The target is a metal-binding protein from Alphaproteobacteria, and the sequence shown may be only one domain of it. The binder is a minibinder of 67 residues, folded as three helices.

Target sequence: MIRTTLAAFLSLATPALAAEPVTIWRSPGCGCCDAYADYLKNEGFDVTVIDDRNFDRRSVEMGVPERGIGCHLAMIDGYVVSGLVPSDIIERLLEERPDITGITLPGMPANAPGMAPQKTGSLRTYSFGPDGVEVYADE

Starting binder sequence: DDEERLERILRRIAAEAGFNEGEYHILKYIVLRELEKRGLSLTEENITAIARRIAPELAAERRARQQ

This is the structural model for those sequences.
């Protein structure tokens, strides 16, 4: 190509012209889940929320380690994103597209988005997939 | 009623442990998995016994992770 495509590199610099769809499954009445959905909307995602009292079972069926279950479950462009994962880490995931099933932030840490307006301090997220579980980000 | 009993008991134990919503769901999944694995019914006795064993382990793991 010739390449080329310089203009093409700009297309690879893919600022999402359309909002990236996110599907969230959560327990009905989860307040932090509502705050997190708003957080992602403000970050430019197109969020759909589905009430699922059994999202915890769905999480494990989708590969989330049981000790890594968060307060909700999301799907973003084929990746499982469990828990209150900061948007910059989600964007890194979508940019790098590693060969994993997904990432999780276990539990509901007080310094995570949704619990706070923005992430504070460090949060440890884990990747999971056929090759096991590893630290994905610690920031 | 079985589901209501499960939730009532697990919410009580989670509250005693100071668990947030995410930790509640970890506890719930593990308790249900253990009941199913052992073929135990959802009686208050069975739910409570398993949950009281698991909850301290989860609390300790959270504290260690926050170090």
């Amino acid at each position: 190509m010739i390449r080329t495509t310089l203009a093409a590199f700009l297309s690879l610099a893919t600022p999402a012209l359309a909002a990236e769809p996110v599907t969230i499954w959560r327990s009905p009445g989860c307040g932090c889940c509502d705050a997190y959905a708003d957080y992602l909307k403000n970050e430019g995602f197109d969020v759909t929320v589905i009430d699922d009292r059994n999202f915890d079972r769905r999480s494990v069926e989708m590969g989330v380690p049981e000790r890594g279950i968060g307060c909700h479950l999301a799907m973003i462009d084929g990746y499982v994103v469990s828990g209150l994962v900061p948007s910059d880490i989600i964007e890194r995931l979508l940019e790098e597209r590693p060969d994993i099933t997904g990432i999780t932030l276990p539990g509901m840490p007080a310094n995570a988005p949704g619990m706070a307006p923005q992430k504070t301090g460090s949060l440890r997220t884990y990747s999971f997939g056929p090759d096991g579980v590893e630290v994905y980000a610690d920031e | 009623d079985d589901e209501e009993r499960l939730e009532r008991i697990l919410r009580r134990i989670a509250a005693e442990a100071g668990f947030n919503e995410g930790e509640y769901h970890i506890l719930k999944y593990i308790v249900l998995r253990e009941l199913e694995k052992r073929g135990l019914s959802l009686t208050e006795e069975n739910i409570t016994a398993i949950a009281r064993r698991i909850a301290p382990e989860l609390a300790a793991e959270r504290r260690a992770r926050q170090q």

Every structure and every verdict on binding here was computed; nothing was measured in a laboratory.

In its modelled pose, the starting design laid helix 2 across the target, with help from the loop before it and from helices 1 and 3. The target's side of the interface combined a charged helical surface, including D56, R57, E66 and R67, with loops around S27, C30, R53, C71 and M108. The binder's N20 and E21 sat by M108, its H25 and K28 by D56, and its I26, Y29, I30 and R33 along the stretch from R57 to I69. From helix 3, E57, L58 and E61 all reached R67, while E3 on helix 1 paired with R53. In each trial below, the variant was compared with the parent, meaning the best design so far.

Trial 1 was the swap H25Q, in helix 2. The binder's H25 hydrogen-bonded to the target's S27 and D56 and packed against F55 and D56. The swap was predicted to impair binding severely, so the parent was kept. The model gave no trustworthy placement for the variant, so Q25's contacts cannot be read. Glutamine is polar but has no aromatic ring, and losing that ring beside F55 may have been the cost.

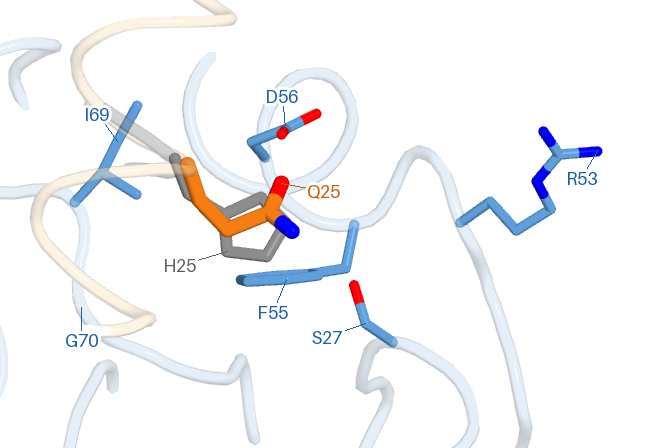
H25Q, with the old side chain in gray, the new one in orange and target residues including S27, F55 and D56 in blue; the variant is laid onto the earlier design's pose. The close-ups each come from a single predicted structure, whose polar contacts are dashed; the discussion ignores those that don't recur across predictions.

Trial 2 was E7P, in helix 1, where E7 made no lasting contact with the target. The swap was predicted to leave binding about unchanged, and the parent stood. P7 made no lasting contact either. Proline often disturbs helices, but no such penalty showed here, perhaps because the position had no contact to lose.

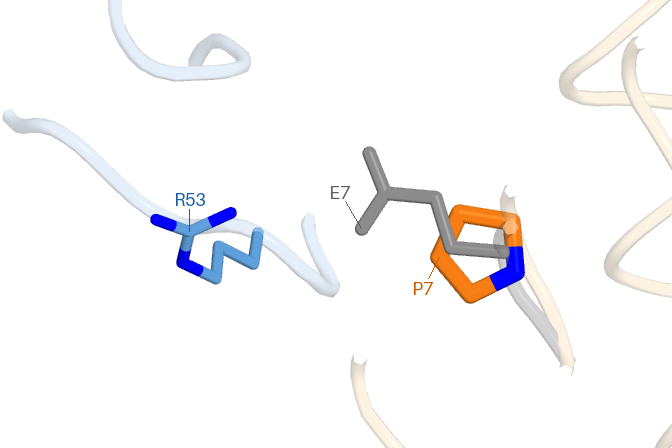
E7P in close-up, with the target's R53.

Trial 3 was E61M, in helix 3. E61 formed a salt bridge with the target's R67. The swap was predicted to destabilize the complex badly, and the parent was retained. The variant's pose was too uncertain to show what M61 touched. Methionine is uncharged and cannot replace a salt bridge to arginine, which is the likely reason.

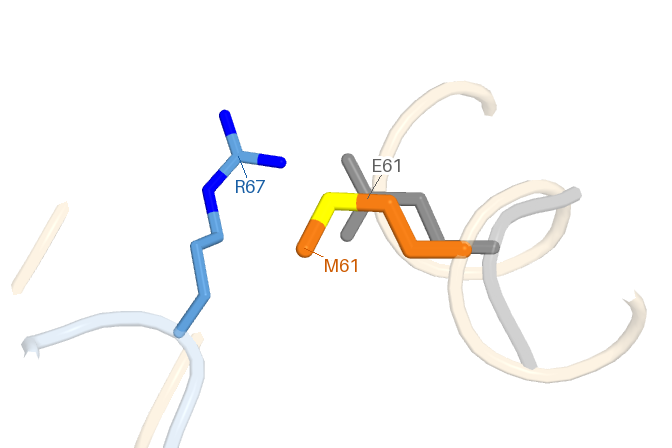
E61M beside the target's R67, the variant laid onto the earlier design's pose.

Trial 4 was E21M, at the start of helix 2, where E21 packed against the target's C71 and M108. Predicted binding was much the same as before, and the parent remained in place. M21 kept its contact with M108 but exchanged C71 for C30. One contact gained for one lost would fit the even result.

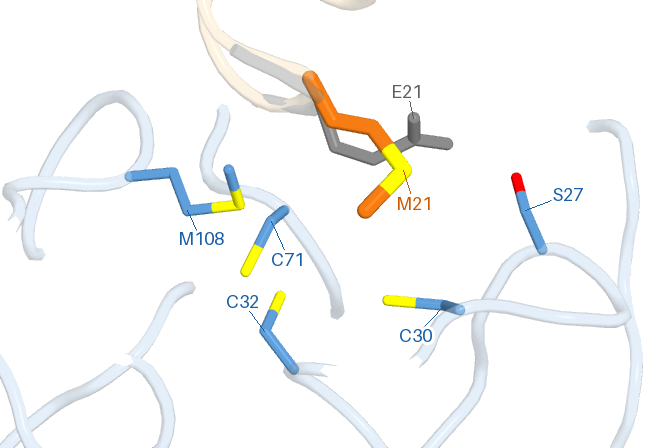
E21M among target residues including C30, C71 and M108.

Trial 5 was N20M, in the loop before helix 2. N20's side chain hydrogen-bonded to the backbone of the target's M108, and the residue also packed against M108. The swap was predicted to impair binding, and the parent was not replaced. M20 only grazed M108, while H25 lost its hydrogen bond to D56 and I30 its packing on R67. Methionine's side chain cannot make the hydrogen bond that asparagine made, which probably contributed.

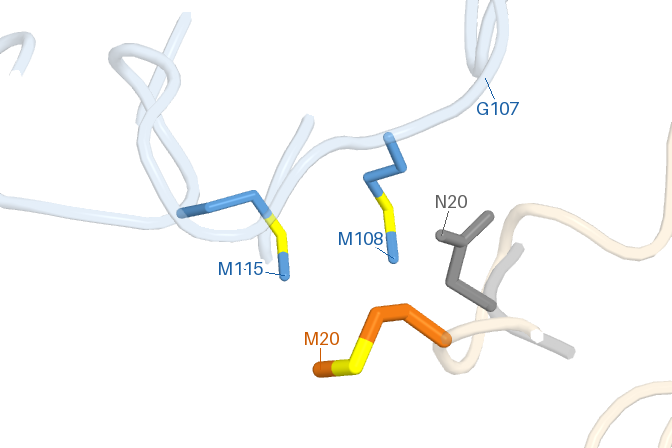
N20M near the target's G107, M108 and M115.

Trial 6 was R33I, in helix 2. R33 held a salt bridge with the target's E66. The swap was predicted to impair binding drastically, and the parent carried on. No dependable pose emerged, so I33's surroundings are unknown. Isoleucine has no charge to offer E66, the simplest explanation for the drop.

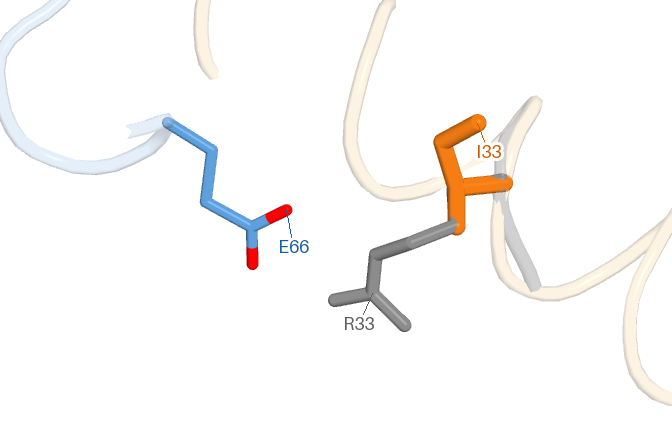
R33I facing the target's E66, the variant laid onto the earlier design's pose.

Trial 7 was I26Y, also in helix 2, where I26 packed against the target's R67 and I69. The complex was predicted to be greatly destabilized, and the parent was left unaltered. Again the model could not place the variant reliably. Tyrosine is bulkier than isoleucine and carries a polar hydroxyl, so it may not have suited the space by I69.

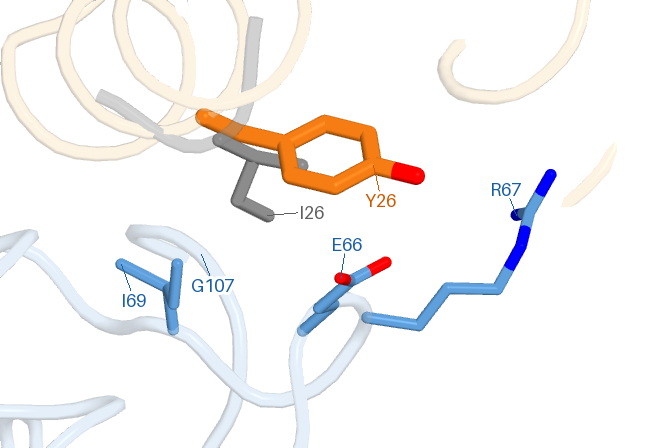
I26Y with the target's E66, R67, I69 and G107.

Trial 8 was E57R, in helix 3. E57 formed a salt bridge with the target's R67. The swap was predicted to impair binding by a wide margin, and the parent held its place. The variant's position was not resolved with any confidence. Reversing the charge would set arginine near arginine, so repulsion is a reasonable inference.

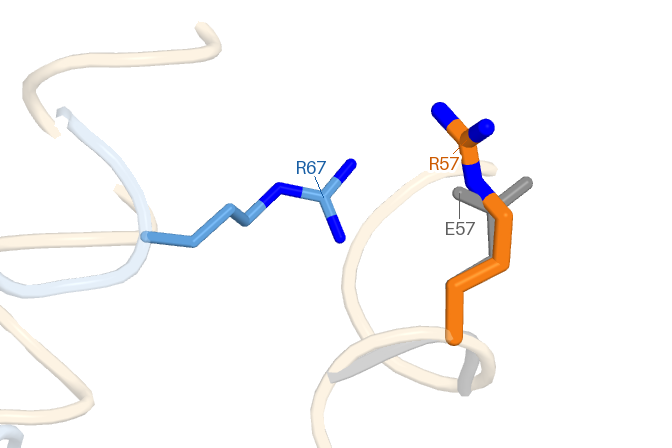
E57R and the target's R67, the variant laid onto the earlier design's pose.

Trial 9 combined two swaps, E3D in helix 1 and R65A in helix 3. E3 formed a salt bridge with the target's R53, while R65 made only slight contact with Y126. Together they were predicted to improve binding, and the double variant became the new parent. Yet neither D3 nor A65 held a lasting contact, and L58 lost its packing on R67. The contacts do not explain the gain, and because the swaps came together, neither can be given the credit.

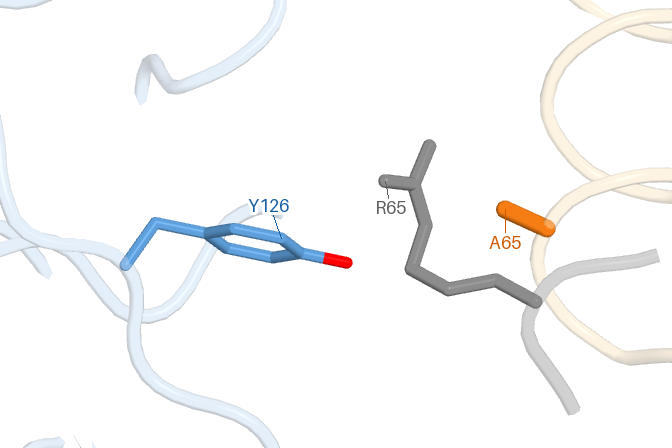
R65A, one of the two swaps in this trial, near the target's Y126.

Trial 10, built on that new parent, was E21W. As before, E21 packed against the target's C71 and M108. The swap was predicted to improve binding, and W21 was carried forward. The tryptophan kept both contacts and added S27. Its large aromatic surface probably covers more of these loops than glutamate did, or than methionine did in trial 4.

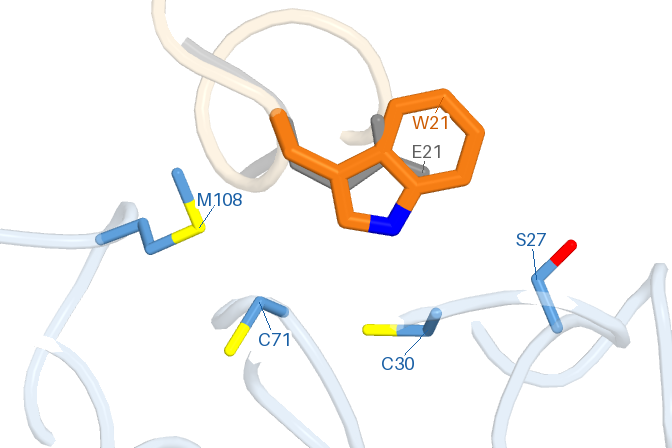
E21W with the target's S27, C30, C71 and M108.

Trial 11 was L58K, in helix 3, where L58 now made only slight contact with the target's R67. The swap was predicted to destabilize the complex severely, and the parent with W21 was kept. K58 placed a second positive charge close to R67. Elsewhere, H25 lost its contacts with D56, and I30 its packing on R67. Repulsion between like charges is the likely cause.

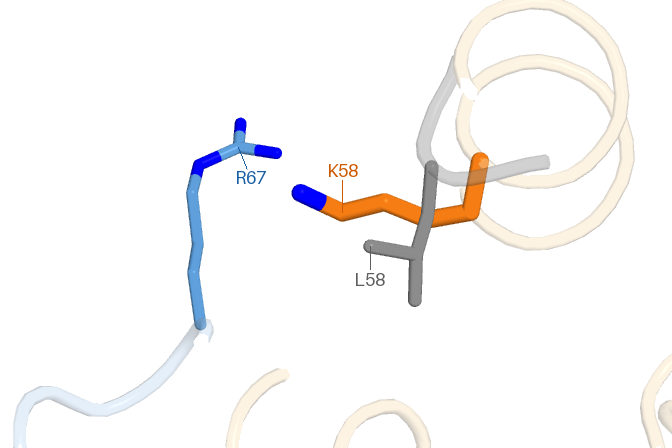
L58K next to the target's R67.

Trial 12 returned to helix 2 with H25N. In this parent, H25 packed against the target's F55 and D56 and hydrogen-bonded to D56. Binding was predicted to be far weaker, and H25 stayed. N25 kept only F55, although Y29 gained packing on D56. Asparagine, like the glutamine of trial 1, is polar without being aromatic, so both results fit a need for histidine's ring.

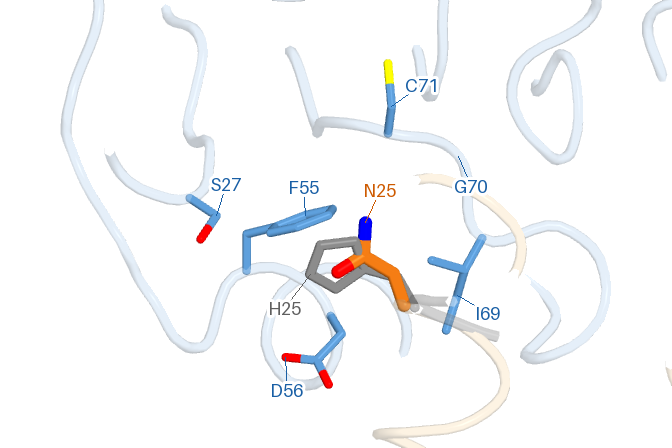
H25N among target residues including F55, D56 and I69.

Trial 13 was G22S, in helix 2. G22 lay lightly against the target's I69, G70, C71, G107 and M108. Predicted binding barely moved, and the parent was unchanged. S22's side chain hydrogen-bonded to the backbone of I69, and the residue packed against G70, G107 and M108. W21 also gained C30. Against that, N20 lost its hydrogen bond to M108, K28 its packing on D56, and I30 its packing on R67. Gains and losses may have cancelled out.

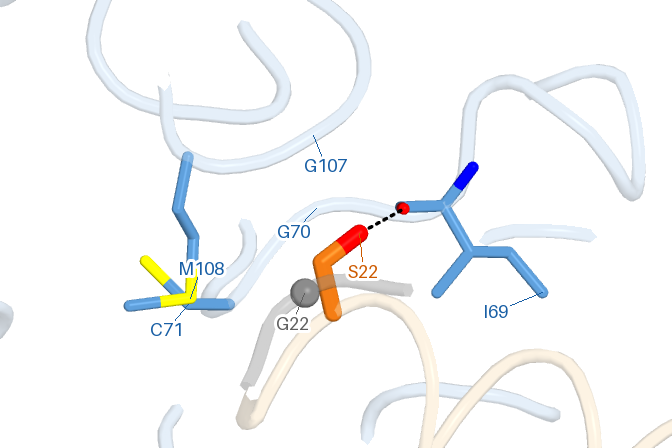
G22S against the target's I69, G70, C71, G107 and M108.

Trial 14 was I30Y, in helix 2, where I30 packed against the target's E66 and R67. The swap was predicted to impair binding severely, and the parent persisted. Y30 nevertheless kept that packing and added hydrogen bonds to both residues. Y29 gained a hydrogen bond to E66, and E36 a salt bridge with R57; the one listed loss was I26's packing on R67. The contacts do not account for so large a drop.

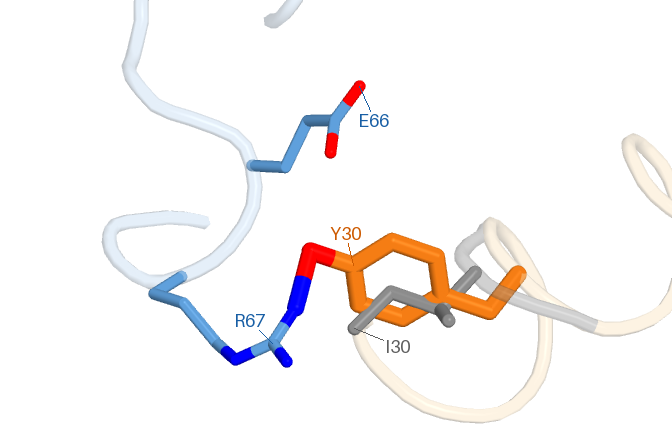
I30Y with the target's E66 and R67.

Trial 15 was R33Y. R33 still formed its salt bridge with the target's E66. The complex was predicted to be strongly destabilized, and R33 was retained. The model offered no firm pose to interpret. Tyrosine, like the isoleucine of trial 6, lacks arginine's positive charge, so the same inference covers both.

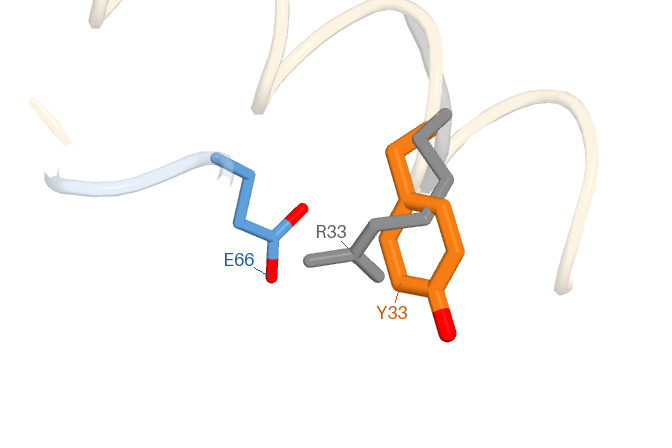
R33Y opposite the target's E66.

Trial 16 paired I30A with R33E, both in helix 2. I30 packed against the target's E66 and R67, and R33 formed a salt bridge with E66. The pair was predicted to impair binding severely, and the parent survived intact. A30 only brushed R67. E33 found a salt bridge with R67 but set a negative charge close to E66. Other contacts shifted: H25 lost its hydrogen bond to D56, and K28 its hydrogen bond to the backbone of R53. Like charges at E66 may have hurt, but the pair does not show how much each swap cost.

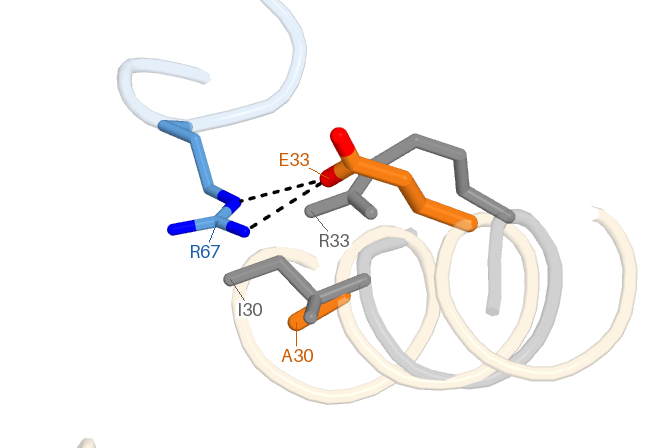
R33E and I30A by the target's R67, with the old binder laid onto the new pose.

Trial 17 was K28R, in helix 2. K28 formed a salt bridge with the target's D56, packed against it, and hydrogen-bonded to the backbone of R53. The swap was predicted to improve binding, and R28 entered the new parent. It kept all of those contacts and added a hydrogen bond to N54, while Y29 gained packing on D56. Arginine keeps lysine's positive charge and can form more hydrogen bonds, which fits the result.

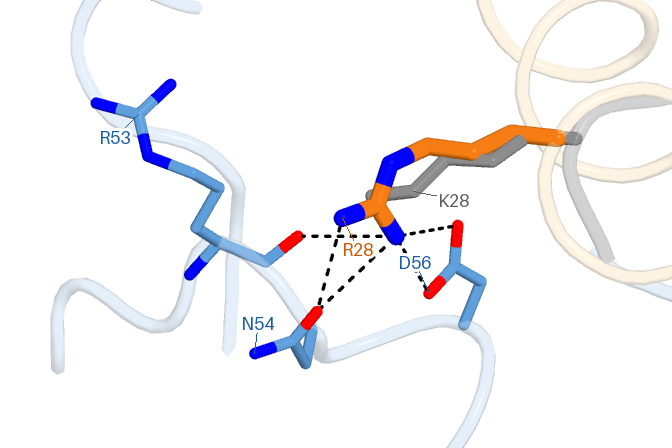
K28R with the target's R53, N54 and D56.

Trial 18 was E23A, in helix 2, where E23 made only slight contact with the target's G107. The swap was predicted to impair binding severely, and the parent kept E23. A23 had no lasting contact. H25 gained packing on C71, but N20 lost both its hydrogen bond and its packing at M108, and W21 lost M108 too. Those losses fit a weaker interface, though they do not show why position 23 mattered to it.

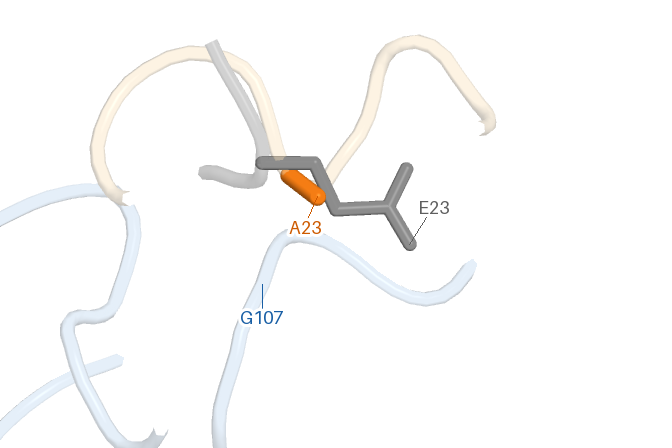
E23A near the target's G107.

The best design overall was therefore the parent from trial 17, which carries E3D, E21W, K28R and R65A. It was predicted to bind far better than the starting design, with a confidently modelled interface.

Final binder sequence: DDDERLERILRRIAAEAGFNWGEYHILRYIVLRELEKRGLSLTEENITAIARRIAPELAAERRAAQQ

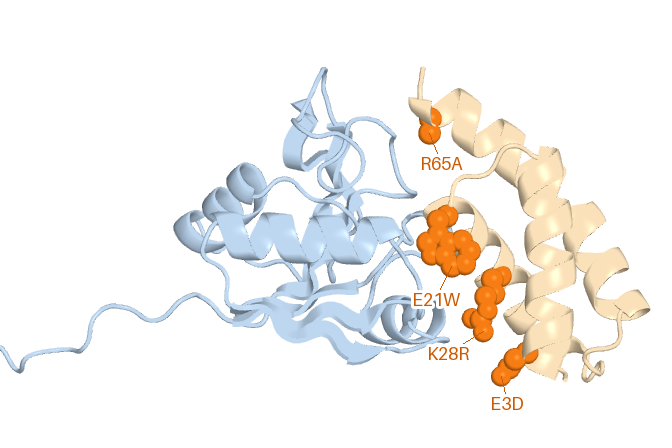
The whole final complex, with the target in pale blue, the binder in pale orange and the side chains that differ from the start as orange spheres.

The predictions favor a binder that answers this target's charges and covers its loops. Helix 2 carries most of the interface. Position 25 favors histidine beside F55 and D56; both polar, non-aromatic replacements did badly. Position 28 needs a positive charge for D56, with arginine preferred to lysine, and position 33 needs one for E66. Position 21 favors a broad aromatic side chain over S27, C71 and M108, while position 20 favors asparagine, which can hydrogen-bond to the backbone of M108.

Positions 26 and 30 favor isoleucine over tyrosine, though at 30 the reason is unclear and alanine was tried only alongside another swap. Around R67, position 61 favors glutamate, and added positive charge is best avoided at 57 and 58. Position 23 is best left as glutamate, even though its direct contact is slight.

Serine at 22 and proline at 7 were predicted to be tolerated. Proline was tried only in the starting design, however, and in the final model E7 forms a salt bridge with R53, so that tolerance may no longer hold. The shared benefit of E3D and R65A remains unassigned until each is tested alone.